How can an antibody grip a surface where oily side chains sit among charges and exposed backbone? This site on a DUF4279 domain-containing protein from Butyricimonas poses that problem: covering nonpolar groups is favorable, but taking water away from their polar neighbors has a cost. Every structure and binding outcome here is computed, and none is measured.

The target sequence is: MTGLKAVDFKIEKTMYYYSLRIYTVNLIQVRQVNELLGVRSNYPKEDDWSLEVVQKEDDPPFLFIDYFLSLLEGKYEKLESIGISRENISIWVLYEYEGQCNMEYDPVSIKKMGENGIALCISCWEK

The starting antibody Fv is: VH: EVQLVQSGAEVKKPGASVKVSCKASGYISTFTVFHWVRQAPGQGLEWIGGIYPRAGWTKYRQKFQGRVTMTADTSTSTVYMELSSLRSEDTAVYYCARLKLVPPEYYGLRGLDVWGQGTLVTVSS VL: DVQVTQSPSSLSASVGDRVTITCRSSQSLLSVYGNNILSWYLHKPGKAPQLLIYEASTRASGVPDRFSGSGSGTDFTLTISSLQPEDFATYYCMQNYEYPRTFGQGTKVEIK

In silico complex, binder last:
């Protein structure tokens, strides 16, 4: 079809990237994590089980700390039994900034991160 | 096992307001957005707006902005939609429905899988 | 706003017929993860809508095999392979890609 479709020209919308990352040593361990957590990695590699969520600007806020920790709570002993310790687990925020980079985390969420012993990692870069 | 039970039918005069309730029973996931959808007689389904109680977030279709307010009472697992300045064209069956927020595909991938039974709102003089 | 348009508006069919309904979106519904964020619903008078298909092609729990969805990007199809008496209803597609959420105008499937 050679007809023109009206194209919505959009100013680029901000996207927010959040992930739960678990260092693994093989694909068997990746499948074991899928089973234990009840969710599948969307970026599986032999050395990296990752679940990434992309929030568009207009979406409801993804409460990533609450959600990712909810997957892990009650599972740490079983994760250890398959070779995954808390130091293999981290929660990531990826942020491409323009001008100023401001971030705010509520105290309740930060307390939960500390109680779980899970690192919060931030990767920022300028446009 | 999740059910959404809505309040009963309402008859209103033009200019009045109506507040419809939608109570979730059986199950609780706080990672849920509740949507409100209506169907006027002889018409299709029309999205009104949504509320994400866990985050205190609401979004309304532009045509209802200023006339609709969605609220939640998490202690009773109930969400509400209030529509003011009612007109005869607001006569419709109003539905609540849930959308679970499930990674990894996030936001809207699973559709509206549980619906309330509907609430008929009749606006007549 | 993303608009979705269904075709046909109505159709007549007999039990056992194969039925196809199309839904066309004004913009792509393909997410960054490669999923199409389109769902199909069945609606009968006096009853709540029922989810049939999500992610363009995945059947919801409890939905019979005769229902299938296909398509990607802007063009989507719902197929009922062998129409049953309980399938006479109005069918809607809905995009849940962005706000506001929008429904197609509906396709009424009537007994011939």
């Amino acid at each position: 079809m050679t007809g023109l479709k009206a194209v919505d020209f959009k100013i680029e919308k901000t996207m927010y990237y959040y992930s739960l990352r678990i260092y693994t040593v093989n694909l068997i361990q990746v499948r074991q994590v899928n089973e234990l957590l009840g969710v599948r990695s969307n970026y599986p590699k032999e050395d990296d089980w990752s679940l990434e969520v992309v929030q568009k600007e207009d979406d409801p806020p993804f409460l990533f700390i609450d959600y990712f920790l909810s997957l892990l709570e009650g599972k740490y002993e079983k994760l250890e039994s398959i070779g995954i310790s808390r130091e293999n687990i981290s929660i990531w925020v990826l942020y491409e900034y323009e001008g100023q980079c401001n971030m705010e985390y509520d105290p309740v969420s930060i307390k939960k991160m500390g109680e779980n012993g899970i690192a919060l990692c931030i990767s920022c870069w300028e446009k | 096992e999740v059910q959404l039970v809505q309040s009963g039918a309402e008859v209103k005069k033009p200019g009045a307001s109506v507040k419809v309730s939608c109570k979730a029973s059986g199950y609780i996931s706080t990672f849920t957005v509740f949507h409100w959808v209506r169907q006027a007689p002889g018409q299709g389904l029309e999205w009104i707006g949504g509320i994400y109680p866990r985050a205190g977030w609401t979004k309304y279709r532009q045509k209802f902005q200023g006339r609709v307010t969605m609220t939640a009472d998490t202690s009773t697992s109930t969400v509400y939609m209030e529509l003011s300045s009612l007109r005869s064209e607001d006569t419709a069956v109003y539905y609540c429905a849930r959308l679970k927020l499930v990674p990894p595909e996030y936001y809207g991938l699973r559709g509206l899988d549980v619906w309330g039974q509907g609430t008929l709102v009749t606006v007549s003089s | 706003d993303v608009q979705v348009t269904q075709s046909p508006s109505s159709l007549s069919a007999s039990v056992g017929d194969r039925v196809t309904i199309t839904c066309r979106s004004s913009q792509s519904l393909l997410s960054v993860y490669g999923n199409n964020i389109l769902s199909w619903y069945l609606h009968k008078p006096g009853k709540a809508p029922q989810l049939l298909i999500y992610e363009a092609s995945t059947r919801a729990s409890g939905v019979p095999d005769r229902f299938s969805g296909s398509g990607s990007g802007t063009d989507f199809t719902l197929t009922i392979s062998s129409l049953q008496p309980e399938d006479f209803a109005t069918y809607y597609c809905m995009q849940n890609y962005e706000y506001p959420r929008t429904f197609g105008q509906g396709t009424k499937v009537e007994i011939k």

H: and L: mark the binder's heavy and light chains, each numbered sequentially, and target residues have no prefix. At the start, the heavy chain covers the loop from D59 to L63 and the helix bearing D66 and Y67, while the light chain meets the strand around V54. Each trial alters the running best, initially this design.

How does predicted affinity change with L:Y33F in CDR-L1 and L:Y99V in CDR-L3? It holds steady. Lacking a hydroxyl, L:F33 gives up hydrogen bonds to the E52 and V54 backbone and rests against Y43, E52, V53 and V54. L:V99 meets D58 instead of P60, and L:R101 gains a salt bridge to D59. Gains may offset losses, and neither swap is kept.

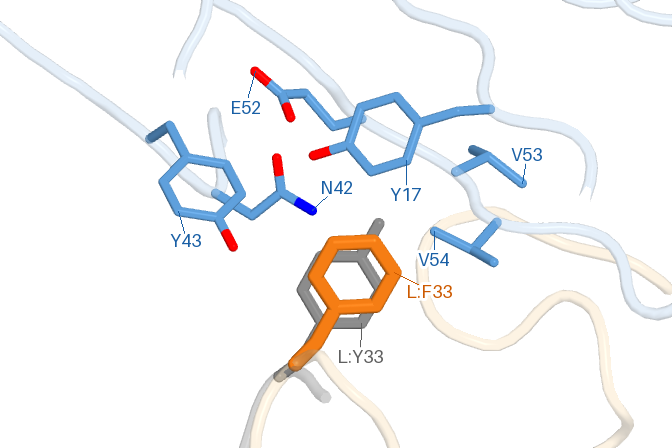
L:Y33F is shown near Y43, E52 and V54, with the old side chain gray, the new one orange and target residues blue. Each close-up shows one of several predicted models, with close polar atoms joined by dashes; some don't hold up in repeat predictions, and the text doesn't count them.

What do H:F31G in CDR-H1 and H:Y52W in CDR-H2 do to binding? They weaken predicted binding sharply and are dropped. H:F31 lies against D66 and Y67, and H:Y52 against P60, but the variant cannot be placed reliably on the target. Glycine removes a ring and tryptophan may crowd the loop, so either or both could be responsible.

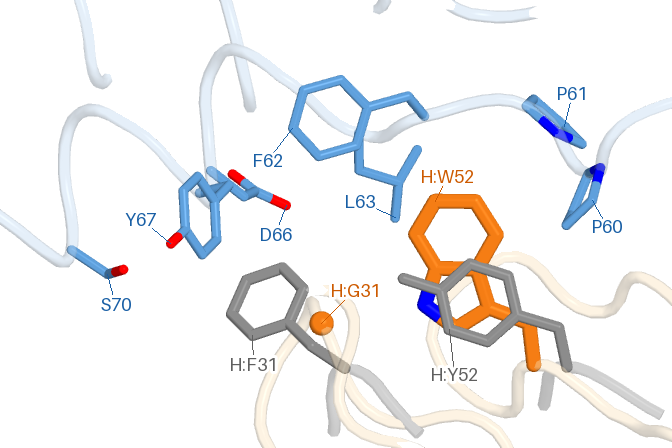
H:Y52W and H:F31G are shown with P60, L63, D66 and Y67.

Does L:Y33H bring stronger binding than the running best? Yes, predicted binding strengthens, and the swap is kept. Histidine replaces tyrosine's backbone hydrogen bonds with a hydrogen bond to E52, stays against V54 and adds Y43. A compact polar ring may suit this partly charged patch, though contacts shift elsewhere too, with H:Y106 reaching Y67.

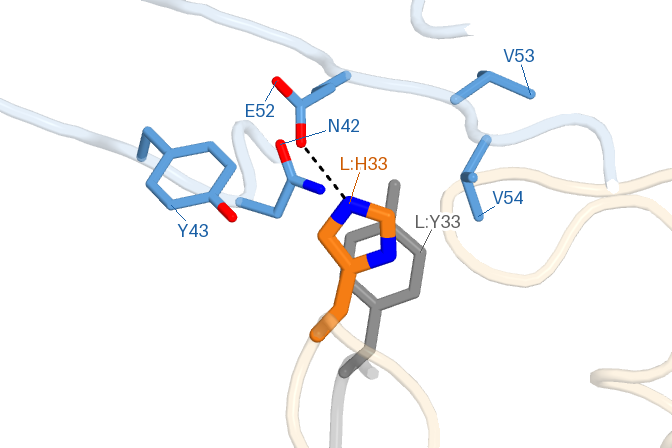
L:Y33H is shown beside Y43, E52 and V54.

Is the antibody a worse binder after L:H33W? Yes, it is predicted to bind worse. Tryptophan touches E52 and V54 but loses the E52 hydrogen bond and the Y43 contact. Extra bulk seems a poor substitute for histidine's fit, so L:H33 stays.

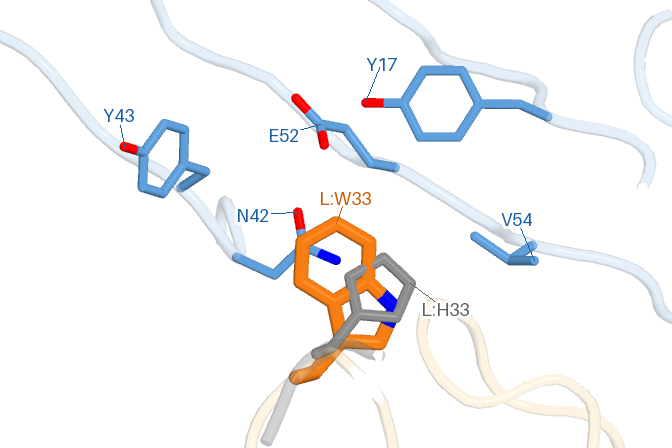
L:H33W is shown among Y43, E52 and V54.

What happens to predicted affinity with L:E98Y in CDR-L3? It stays about level. Glutamate forms a salt bridge with K13, whereas tyrosine finds no lasting partner, and neighboring L:Y99 regains P60. The bridge may be worth little, or the regained contact may compensate. The running best is unchanged.

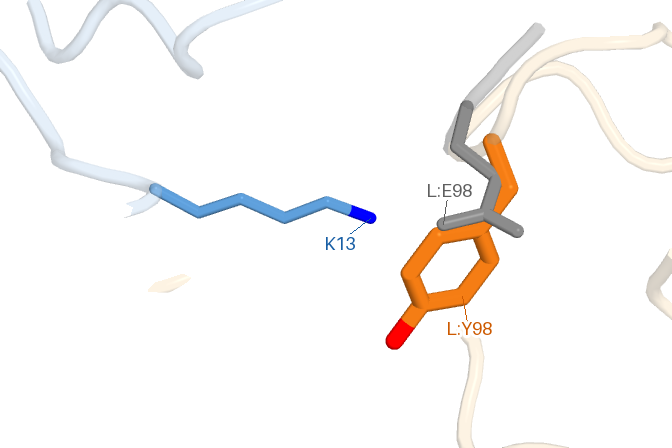
L:E98Y is shown with the target's K13.

What effect do H:K59H in CDR-H2 and L:E98T have on binding? They weaken it in the prediction, and both are discarded. Histidine settles against D58, which lysine only grazes, while threonine gives up the K13 bridge and merely brushes K56. Among other shifts, H:Y106 leaves Y67 and H:Y107 loses its hydrogen bond to the P61 backbone. Since the previous trial tolerates losing the bridge, that loss alone is an unconvincing explanation.

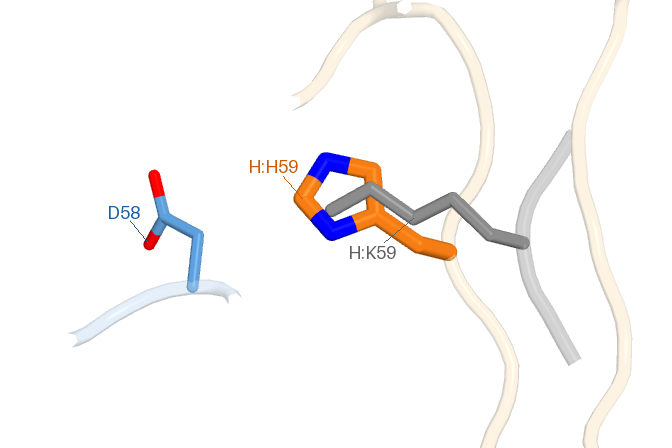
H:K59H is shown next to D58.

Does H:Y107F in CDR-H3 produce stronger binding? No, predicted binding roughly matches the running best, which stands. Phenylalanine stays on D59 and P60 but loses contact with F62 and the hydrogen bonds to the backbone of P60, P61 and F62. H:Y106 picks up a hydrogen bond to the F62 backbone, perhaps softening the loss.

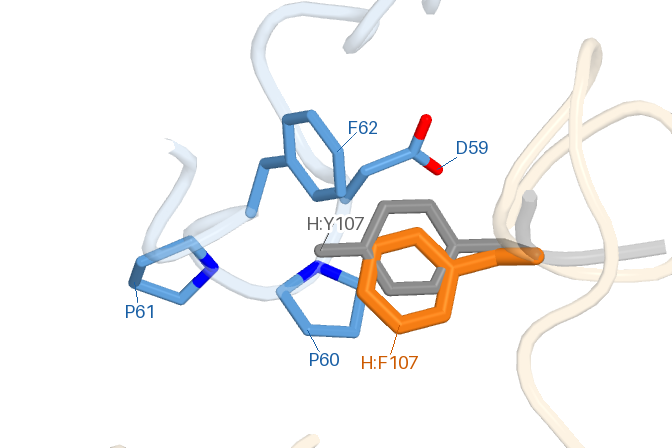
H:Y107F is shown along the loop from D59 to F62.

Does H:Y106F, one position earlier, make a worse binder? No, it is predicted to bind better and becomes the running best. Both rings lie against V53, F62 and Y67, so the contacts at this position do not explain the gain. Plausibly, this largely nonpolar patch prefers a ring with no hydroxyl to pull out of water.

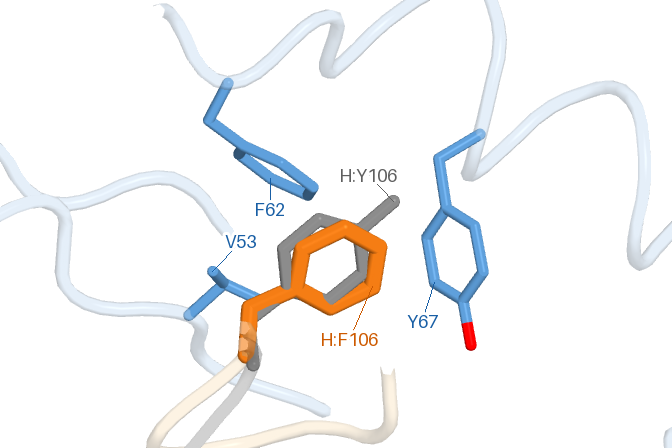
H:Y106F is shown with V53, F62 and Y67.

How does predicted affinity respond to H:Y107F together with H:L109A, also in CDR-H3? It rises, and both swaps carry forward. H:F107 loses a hydrogen bond to the P61 backbone but adds F62 to its contacts with D59 and P60, while H:A55 gains P61 and L63. Neither leucine nor alanine at H:109 holds a target contact. Because H:Y107F alone is neutral in the earlier background, the gain could reflect the alanine, the neighboring H:F106 or the combination.

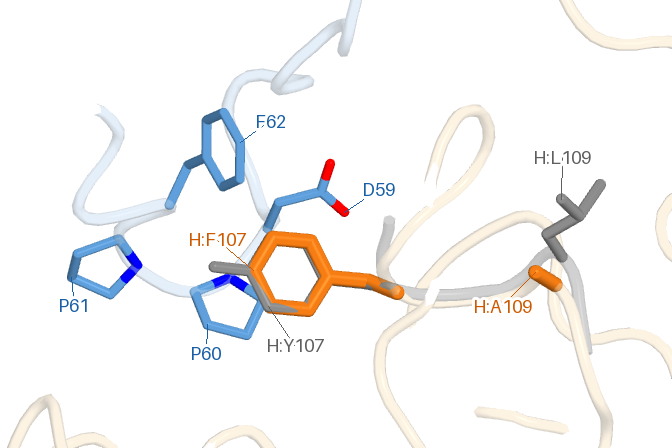
H:Y107F and H:L109A are shown with D59, P60, P61 and F62.

What do H:V33I in CDR-H1 and H:E105D in CDR-H3 do to binding? They strengthen predicted binding and join the running best. Isoleucine just reaches P60, where valine has no stable contact, and neither acid at H:105 engages the target steadily. These contacts explain little. Subtle changes in loop shape are possible, but neither swap can be credited alone.

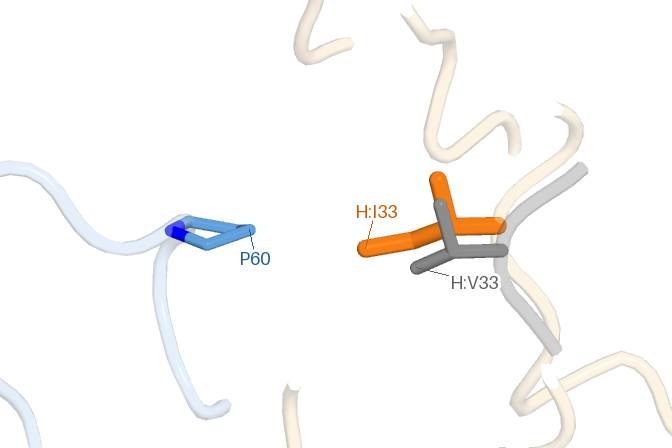
H:V33I is shown near P60.

Does H:Y52V give stronger binding than the running best? No, predicted binding is far weaker, and tyrosine stays. Its ring rests on P60, whereas the valine variant has no dependable modelled placement. Aromatic rings pair well with proline, and valine is probably too short to do that job.

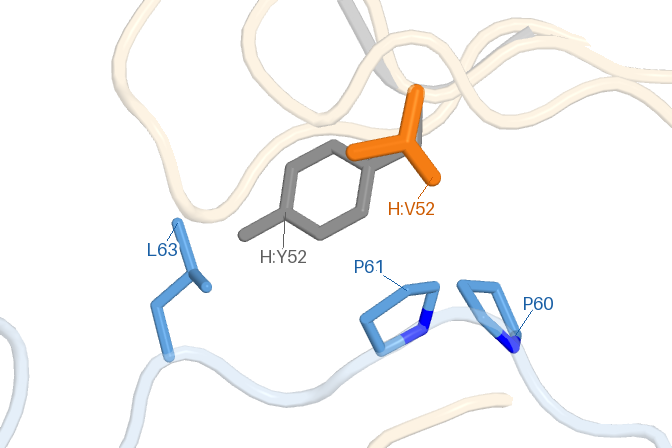
H:Y52V is shown with P60, P61 and L63.

Is binding worse after H:W57Y in CDR-H2? Yes, predicted binding declines, so tryptophan is retained. Tyrosine still meets P60 and P61, but H:Y52 loses P60, even as new contacts appear at N42 and Y43. The broader tryptophan ring may cover the prolines better and help position its neighbor.

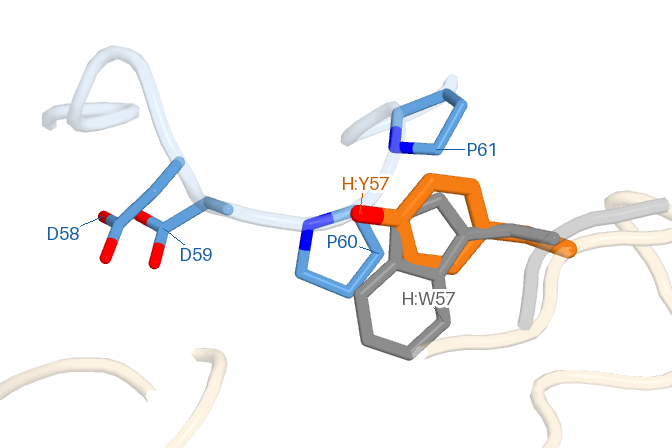
H:W57Y is shown beside the loop from D58 to P61.

Which way does predicted affinity move with H:F106Y? It falls, and phenylalanine stays. Tyrosine keeps F62 and Y67 and adds V53, while elsewhere L:H33 gains contacts and L:Y99 loses its hold on D58. The comparison now favors phenylalanine in both directions, supporting the idea that a hydroxyl is costly here.

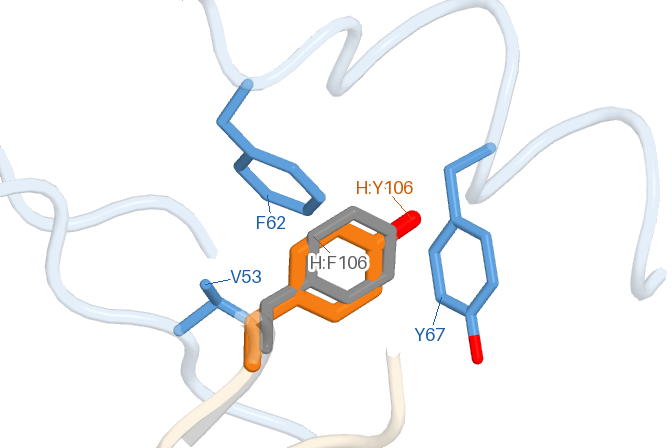
H:F106Y is shown against V53, F62 and Y67.

What does L:Y97F in CDR-L3 do to binding? Nothing notable is predicted, and the swap is not kept. Both residues hydrogen-bond to K56 through their own backbone, which probably explains why the hydroxyl is dispensable.

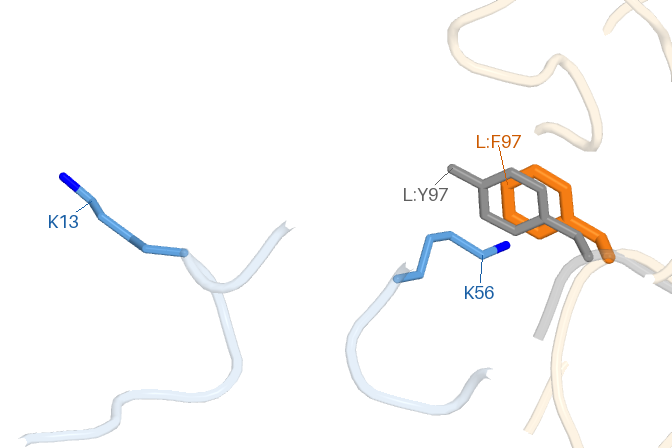
L:Y97F is shown near K13 and K56.

The overall best design carries H:V33I, H:E105D, H:Y106F, H:Y107F, H:L109A and L:Y33H. It is predicted to bind far better than the start, with moderate confidence in the modelled interface.

Its sequence is: VH: EVQLVQSGAEVKKPGASVKVSCKASGYISTFTIFHWVRQAPGQGLEWIGGIYPRAGWTKYRQKFQGRVTMTADTSTSTVYMELSSLRSEDTAVYYCARLKLVPPDFFGARGLDVWGQGTLVTVSS VL: DVQVTQSPSSLSASVGDRVTITCRSSQSLLSVHGNNILSWYLHKPGKAPQLLIYEASTRASGVPDRFSGSGSGTDFTLTISSLQPEDFATYYCMQNYEYPRTFGQGTKVEIK

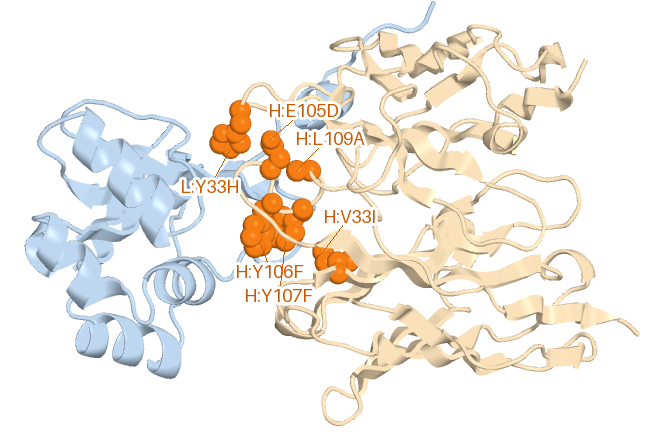
The whole final complex is shown with the target pale blue, the binder pale orange and side chains that differ from the start as orange spheres.

What, then, does this target want? The predictions favor aromatic cover for P60 and P61, with tyrosine at H:52 and tryptophan at H:57, and phenylalanine at H:106 against F62 and Y67. H:107 accommodates tyrosine or phenylalanine, the latter accompanying H:A109 in the best design. Near E52 they favor a small polar ring, L:H33, which hydrogen-bonds to N42 in the final model. H:F31 on the helix and the salt bridge from H:R54 to D66 also carry the interface, though neither is tested alone, while L:97 and L:98 tolerate some change. The predictions argue against shrinking H:Y52 or H:W57, placing tryptophan at L:33, adding a hydroxyl at H:106, and pairing H:F31G with H:Y52W or H:K59H with L:E98T.